A nanobody against ribosomal protein uL23

The starting design is a 113-residue nanobody directed at large ribosomal subunit protein uL23 from candidate-phyla bacteria. All structures and outcomes here are predictions from a structural model and have not been verified by experiment.

Target sequence: MFSTTGRYVFRVDRNANKIEVKKAIEKVYDVHVVKVNIANVQGKSRRQGRVMGRTQDWKKAIVTLKQGEKISGLAEGI

Starting design: QVQLQESGGGLVQAGGSLRLSCAASGNTRSILEMGWYRQAPGKEREFVAAIIILNIAQYADSVKGRFTISRDNAKNTVYLQMNSLKPEDTAVYYCASNLGKYWGQGTQVTVSS

Numbering is sequential along each chain, with no antibody scheme. The nanobody sits mainly through CDR2, which spans a target strand (V9 to V12) and a target helix (E20 to Y29). Along the strand, binder A57 forms a backbone-to-backbone hydrogen bond with target R11, Y59 rests against that arginine, and N55 hydrogen-bonds to target D13 just beyond. Binder I56 packs against target F10, V12 and V21. Binder Q58 lies against target F10 and L74 and hydrogen-bonds to the backbone of target A75.

Along the helix, binder L54 meets target E20, I53 meets A24, and I52 covers V28 and Y29. From the other binder loops, L32 in CDR1 touches target V28 and L99 in CDR3 touches target Y29. Framework F47 rests on target L74.

Mutant 1. Our model estimates that E to H at position 33, with I to L at position 52, boosts binding. In CDR1, E33 only grazes target V28 and Y29, whereas H33 packs against both and reaches target L74. A largely neutral ring plausibly suits this hydrophobic patch better than a carboxylate. L52 keeps the isoleucine's contacts with target V28 and Y29, and binder L32 now meets target K27. Both mutations enter the working design.

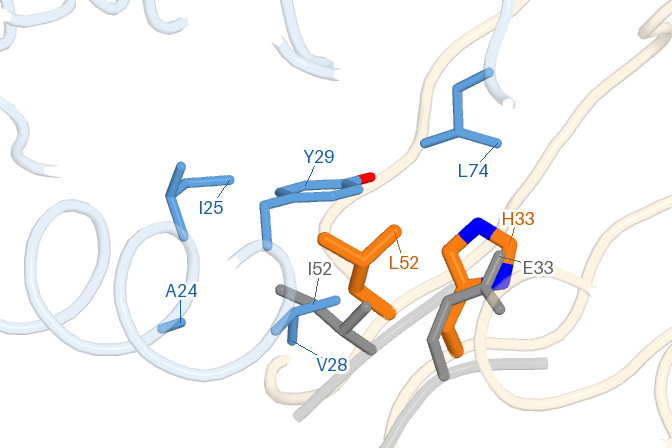
I to L at 52 and E to H at 33 near target V28, Y29 and L74, with old side chains gray, new ones orange and target residues blue. The close-ups each come from a single predicted structure, whose polar contacts are dashed; the description keeps to bonds found in a majority of the models.

Mutant 2. Given L to F at position 32, A to L at position 50 and I to F at position 53, the model expects greatly diminished binding. It finds no reliable docking arrangement. In the working design, L32 and I53 lie against the target helix, and A50 skims target L74. All three replacements are larger, so crowding is a reasonable guess. None is kept.

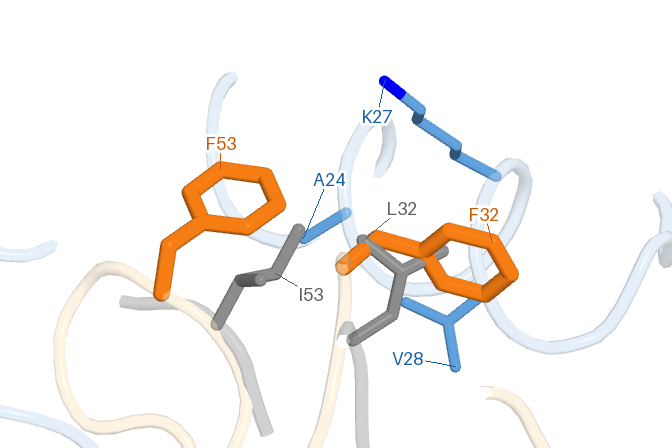
I to F at 53 and L to F at 32, with target A24, K27 and V28.

Mutant 3. The binder bearing N to I at position 55, I to M at position 56 and A to F at position 57 is predicted to engage the target far less tightly than the working design does. Its placement becomes uncertain. N55, only loosely in touch with target R11, V12 and D13 at this stage, loses its polar group. Branched I56 becomes a flexible chain, and a large ring arrives where the backbone pairs with target R11. Any of these could unsettle CDR2, and all are dropped.

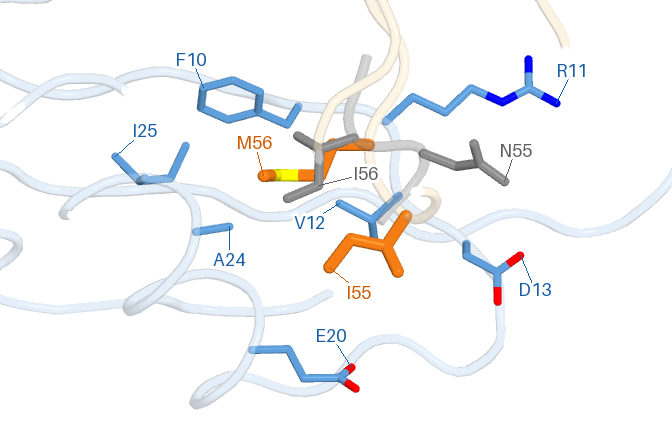
I to M at 56 and N to I at 55, with target F10 through D13 and A24.

Mutant 4. Carrying I to V at position 56, Y to H at position 59 and L to I at position 99, the binder is expected to attach much less firmly. No dependable complex emerges. Valine is a carbon shorter than isoleucine and may underfill the space among target F10, V12 and V21. Y59 has only a glancing contact with target R11 to lose, while L99 packs on target Y29 and L74. The mutations cannot be judged separately, and the working design stands.

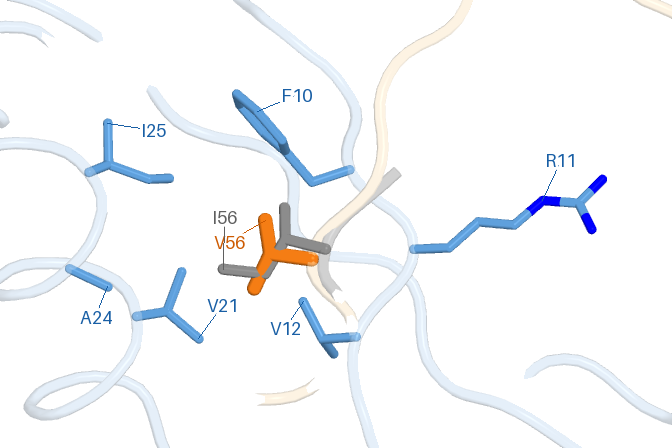
I to V at 56, with target F10, V12, V21 and I25.

Mutant 5. Our model estimates that L to G at position 54, A to I at position 57 and L to I at position 99 together improve binding. G54 gives up the leucine's packing on target E20 and merely brushes target D13. I57 preserves the backbone bond to target R11, and its beta-branched side chain may favor the extended shape such pairing needs. I99 stays on target Y29 but trades L74 for V28. Its presence here suggests that it was not the main problem in mutant 4. All three are carried forward.

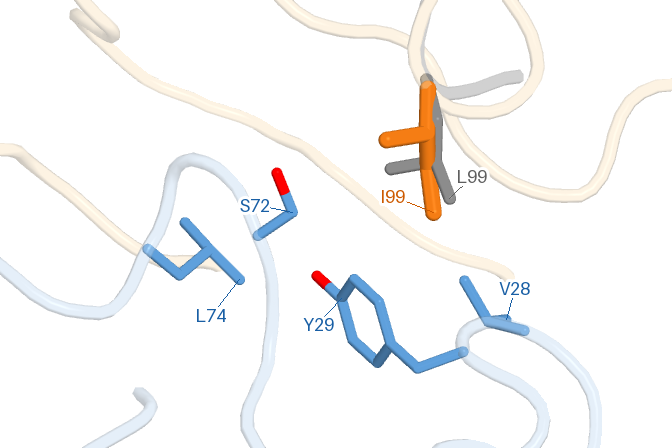
L to I at 99, with target V28, Y29 and L74.

Mutant 6. Given G to L at position 54 and Q to N at position 58, the model expects improved binding. The restored leucine packs against target E20 again. Q58, by now touching only target F10, gives way to a shorter amide that hydrogen-bonds to the backbone of target V9 and packs on both F10 and L74. This seems to extend the grip along the strand, although either mutation could supply the gain. Binder N55 loses packing against target D13 but is hydrogen-bonded to it. Both mutations join the working design.

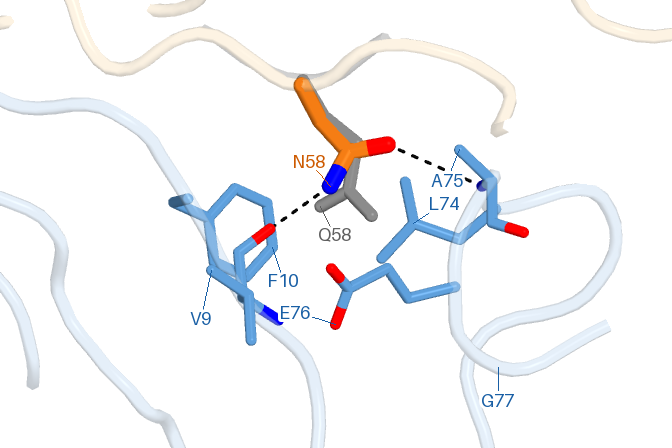
Q to N at 58, with target V9, F10 and L74.

Mutant 7. The binder bearing L to T at position 52, N to Q at position 58 and I to L at position 99 is predicted to hold the target far less tightly than the working design does. The model cannot place it with confidence. Q58 and L99 both served in earlier working designs, which casts suspicion on T52. A small, polar threonine would cover target V28 and Y29 less well than leucine, though the reversions may add to the cost. Nothing is adopted.

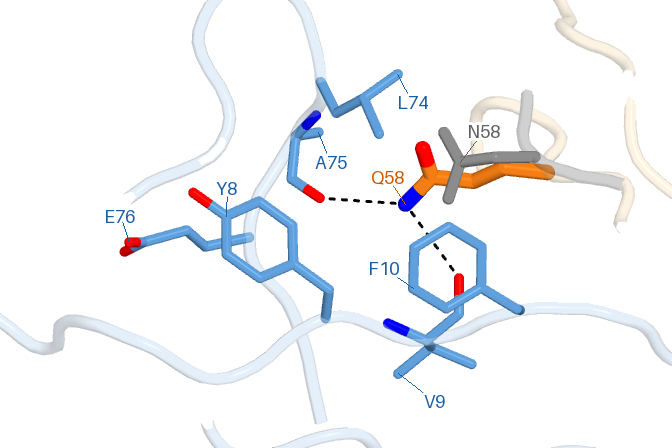
N to Q at 58, with target V9, F10 and L74.

Mutant 8. Carrying L to K at position 32, I to A at position 57 and N to Q at position 58, the binder is expected to attach much less firmly. It docks in a shifted position. K32 still touches target K27, putting like charges close together. A57 keeps the backbone bond to target R11 but lacks the packing that I57 makes against it in the working design. Q58 retains target F10 while losing the V9 bond and L74 contact, and binder I99 leaves target V28. The mutant is set aside.

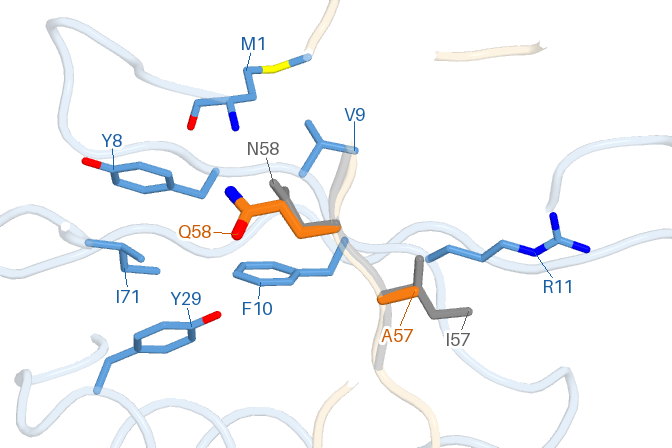
N to Q at 58 and I to A at 57, with target V9, F10 and R11.

Mutant 9. Our model estimates that N to I at position 55, with I to A at position 57, sharply diminishes binding. No trustworthy pose results. Isoleucine cannot reproduce the hydrogen bond from N55 to target D13, and alanine offers little to pack against target R11. Losing neighboring supports together may release this end of the strand. Neither mutation is kept.

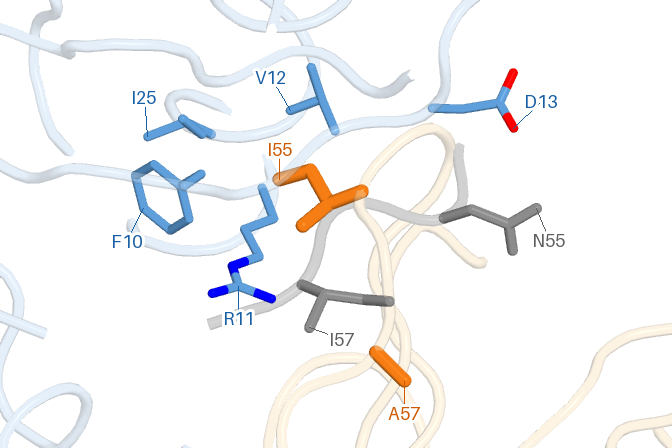
N to I at 55 and I to A at 57, with target R11, V12 and D13.

Mutant 10. Given L to I at position 52 and N to L at position 55, the model expects much weaker binding. Again the docking is unresolved. Isoleucine at 52 packs on target V28 and Y29 in the starting design, so L55 is the likelier cause. It is close to asparagine in size but offers only hydrocarbon to the carboxylate of target D13. The working design is unchanged.

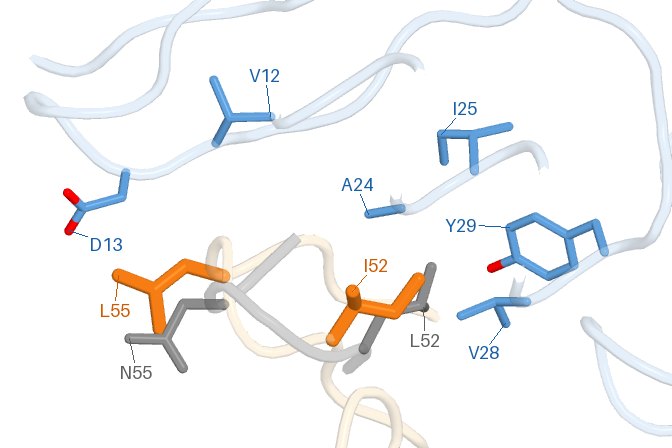
L to I at 52 and N to L at 55, with target D13, V28 and Y29.

Mutant 11. The binder bearing L to W at position 32, I to L at position 56 and N to T at position 58 is predicted to engage far less tightly than the working design does. It has no well-defined pose. Tryptophan adds bulk beside target K27, and threonine may be too short to reach the backbone of target V9. Leucine matches I56 in volume but branches differently, which could matter among target F10, V12 and V21. All three are discarded.

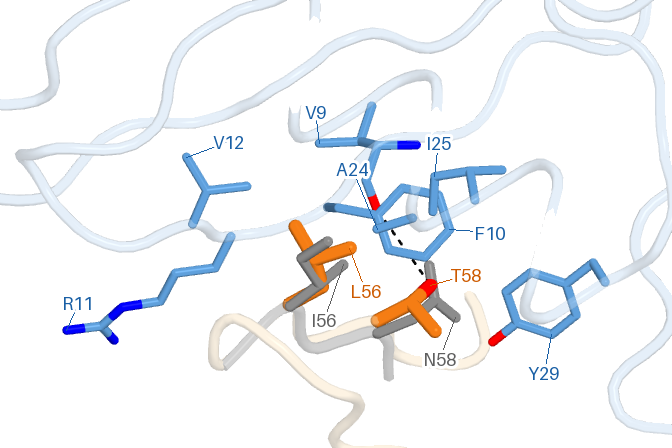
I to L at 56 and N to T at 58, with target V9, F10 and V12.

Mutant 12. Carrying I to E at position 56 and N to V at position 58, the binder is expected to attach far less firmly. The model settles on no convincing complex. Glutamate would put a charge among the hydrophobic target residues F10, V12 and V21, which is usually costly. Valine also removes the amide that bonds to target V9. Neither goes forward.

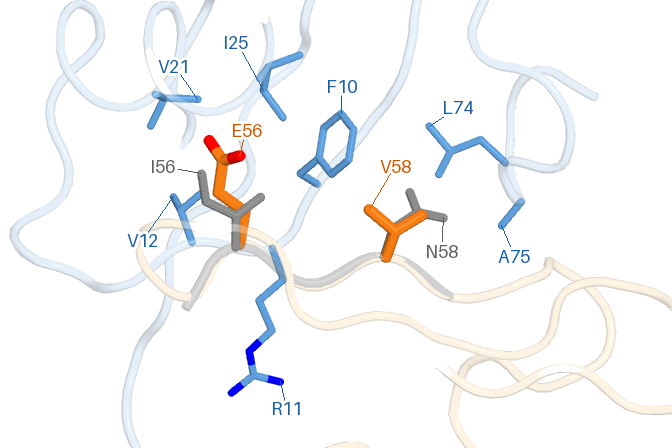
I to E at 56 and N to V at 58, laid onto the earlier design's pose, with target F10, V12, V21 and L74.

Mutant 13. Our model estimates that L to R at position 54, with N to I at position 58, leaves binding about the same. R54 only skims target D13, E20 and A24, despite the chance to pair with an acid. I58 loses the bond to target V9 but still packs on F10 and L74. That bond therefore looks dispensable in this combination, perhaps because hydrophobic packing compensates. The working design keeps L54 and N58.

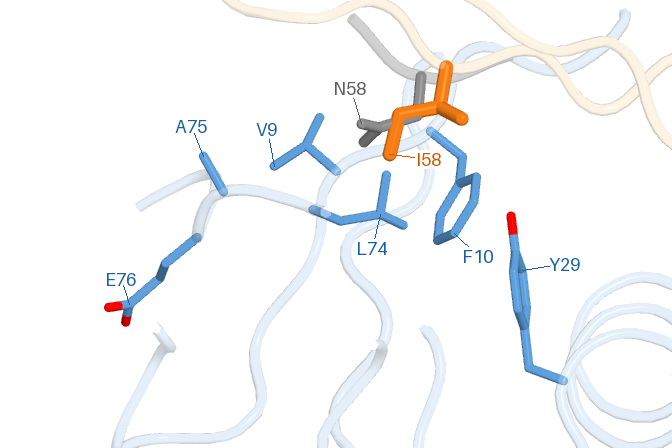
N to I at 58, with target V9, F10 and L74.

Mutant 14. Given I to L at position 53 and N to H at position 55, the model expects greatly reduced binding. I53 packs against target A24 and V28, whereas L53 makes only faint contact with these and with K27. H55 rests against target D13 without the asparagine's hydrogen bond. Both substitutions look mild, so the result suggests that side-chain geometry matters at one or both sites. Both are dropped.

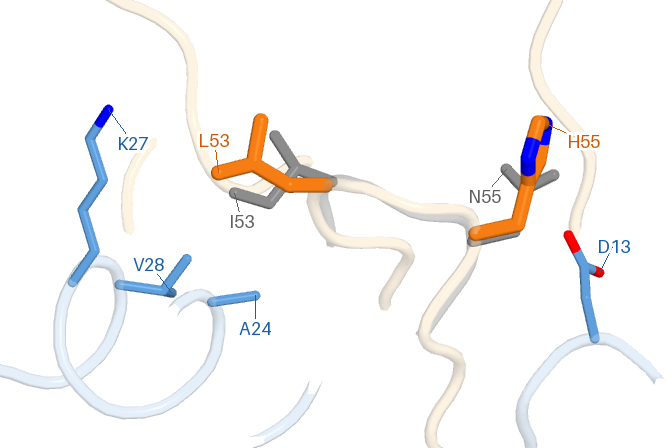
N to H at 55 and I to L at 53, with target D13, A24, K27 and V28.

Mutant 15. The binder bearing N to D at position 55, I to V at position 56 and I to L at position 99 is predicted to engage much less tightly than the working design does. No reliable placement is found. Aspartate replaces a hydrogen-bond donor with a negative charge facing target D13. V56, shared with mutant 4, again shortens the side chain between strand and helix, and L99 may give up target V28. The working design stays.

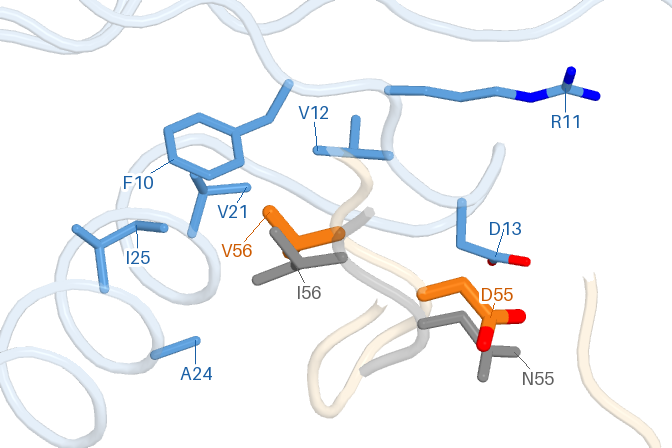
I to V at 56 and N to D at 55, with target F10, V12, D13 and V21.

Mutant 16. Carrying I to T at position 53, L to Y at position 54 and I to L at position 57, the binder is expected to attach less firmly. T53 loses target V28 and hardly reaches A24. Y54 keeps target E20 and adds A24, while L57 preserves both the backbone bond and the packing at target R11. The visible loss is at 53, suggesting that threonine covers the helix poorly. None is retained.

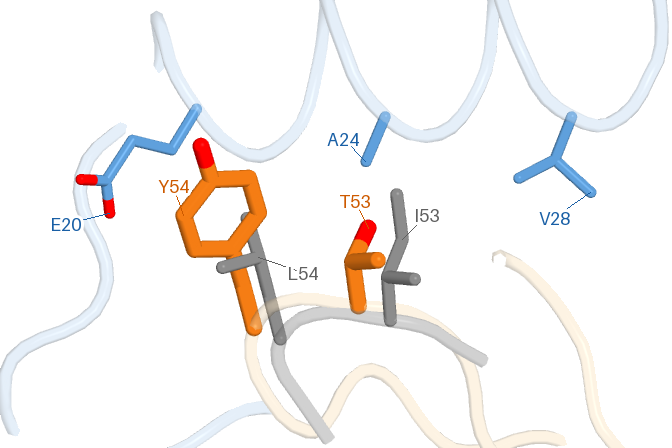
L to Y at 54 and I to T at 53, with target E20, A24 and V28.

Mutant 17. Our model estimates that N to A at position 58, with I to P at position 99, diminishes binding. A58 still touches target F10 but loses both the V9 bond and the L74 contact. P99 packs on target V28 and Y29 as isoleucine does, and binder L32 gains contact with V28. Comparison with mutant 13 suggests that position 58 needs enough bulk to reach target L74, although proline may also strain CDR3. The mutant is not adopted.

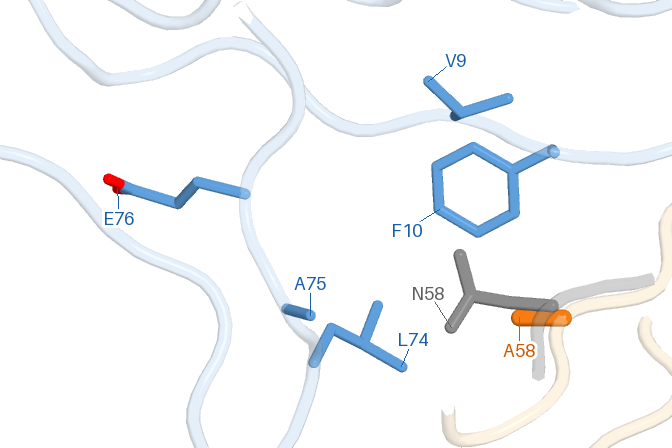
N to A at 58, with target V9, F10 and L74.

Mutant 18. Given N to G at position 55 and I to A at position 57, the model expects far weaker binding. The docking is too uncertain to read. As in mutant 9, the side chains that meet target D13 and R11 are both lost. Glycine cannot crowd anything, so missing interactions or a looser loop are the likelier explanation. Neither mutation is kept.

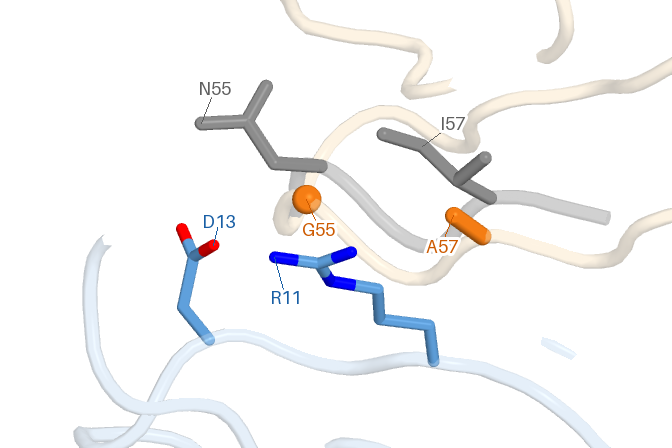
I to A at 57 and N to G at 55, with target R11 and D13.

Mutant 19. The binder bearing H to E at position 33, N to G at position 55 and I to P at position 99 is predicted to engage far less tightly than the working design does. E33 keeps target V28 but loses Y29. G55 has no bond to target D13 and only brushes R11. P99 retains target V28 and Y29, so the lost contacts point toward positions 33 and 55. All three are left behind.

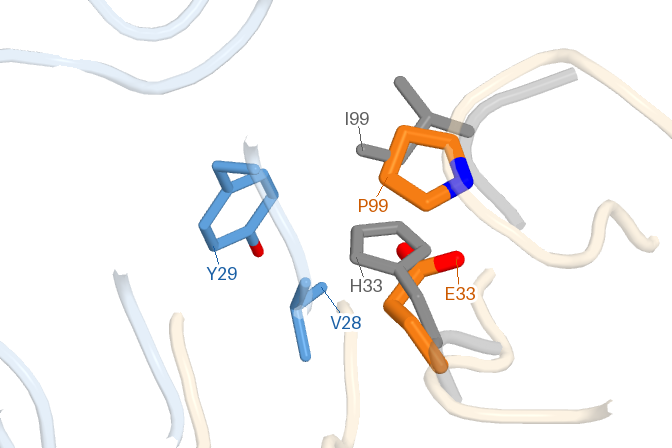
I to P at 99 and H to E at 33, with target V28 and Y29.

The best design overall is mutant 6, which has a confidently modelled interface and is predicted to bind far better than the start. It carries E to H at 33, I to L at 52, A to I at 57, Q to N at 58 and L to I at 99.

Final design: QVQLQESGGGLVQAGGSLRLSCAASGNTRSILHMGWYRQAPGKEREFVAAILILNIINYADSVKGRFTISRDNAKNTVYLQMNSLKPEDTAVYYCASNIGKYWGQGTQVTVSS

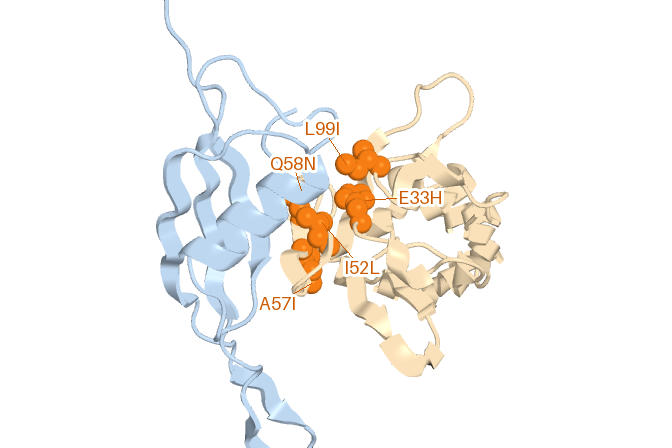
The whole final complex, with the target pale blue, the binder pale orange and side chains that differ from the start as orange spheres.

For this target, the predictions favor a CDR2 that pairs with the strand while covering the neighboring helix. No mutation was tested alone, so each preference is an inference. The clearest are for N55, donating a hydrogen bond to target D13, and I56, fitted against target F10, V12 and V21. Every mutant that alters either is predicted to bind far worse, even with similar side chains. Position 57 favors a backbone bond to target R11 and a branched hydrophobic side chain to pack against it. Position 58 favors a residue reaching both target F10 and L74, with asparagine adding a bond to V9 and isoleucine a plausible alternative.

On the helix, the predictions favor I53 against target A24 and V28, with H33, L52 and I99 clustered over target V28 and Y29. Binder L32 on target K27 and F47 on target L74 complete the interface. Position 54, beside target E20, appears the most forgiving. The predictions argue against acidic residues at 33, 55 or 56, threonine at 52 or 53, large rings or lysine at 32, and trimming 57 or 58 to alanine.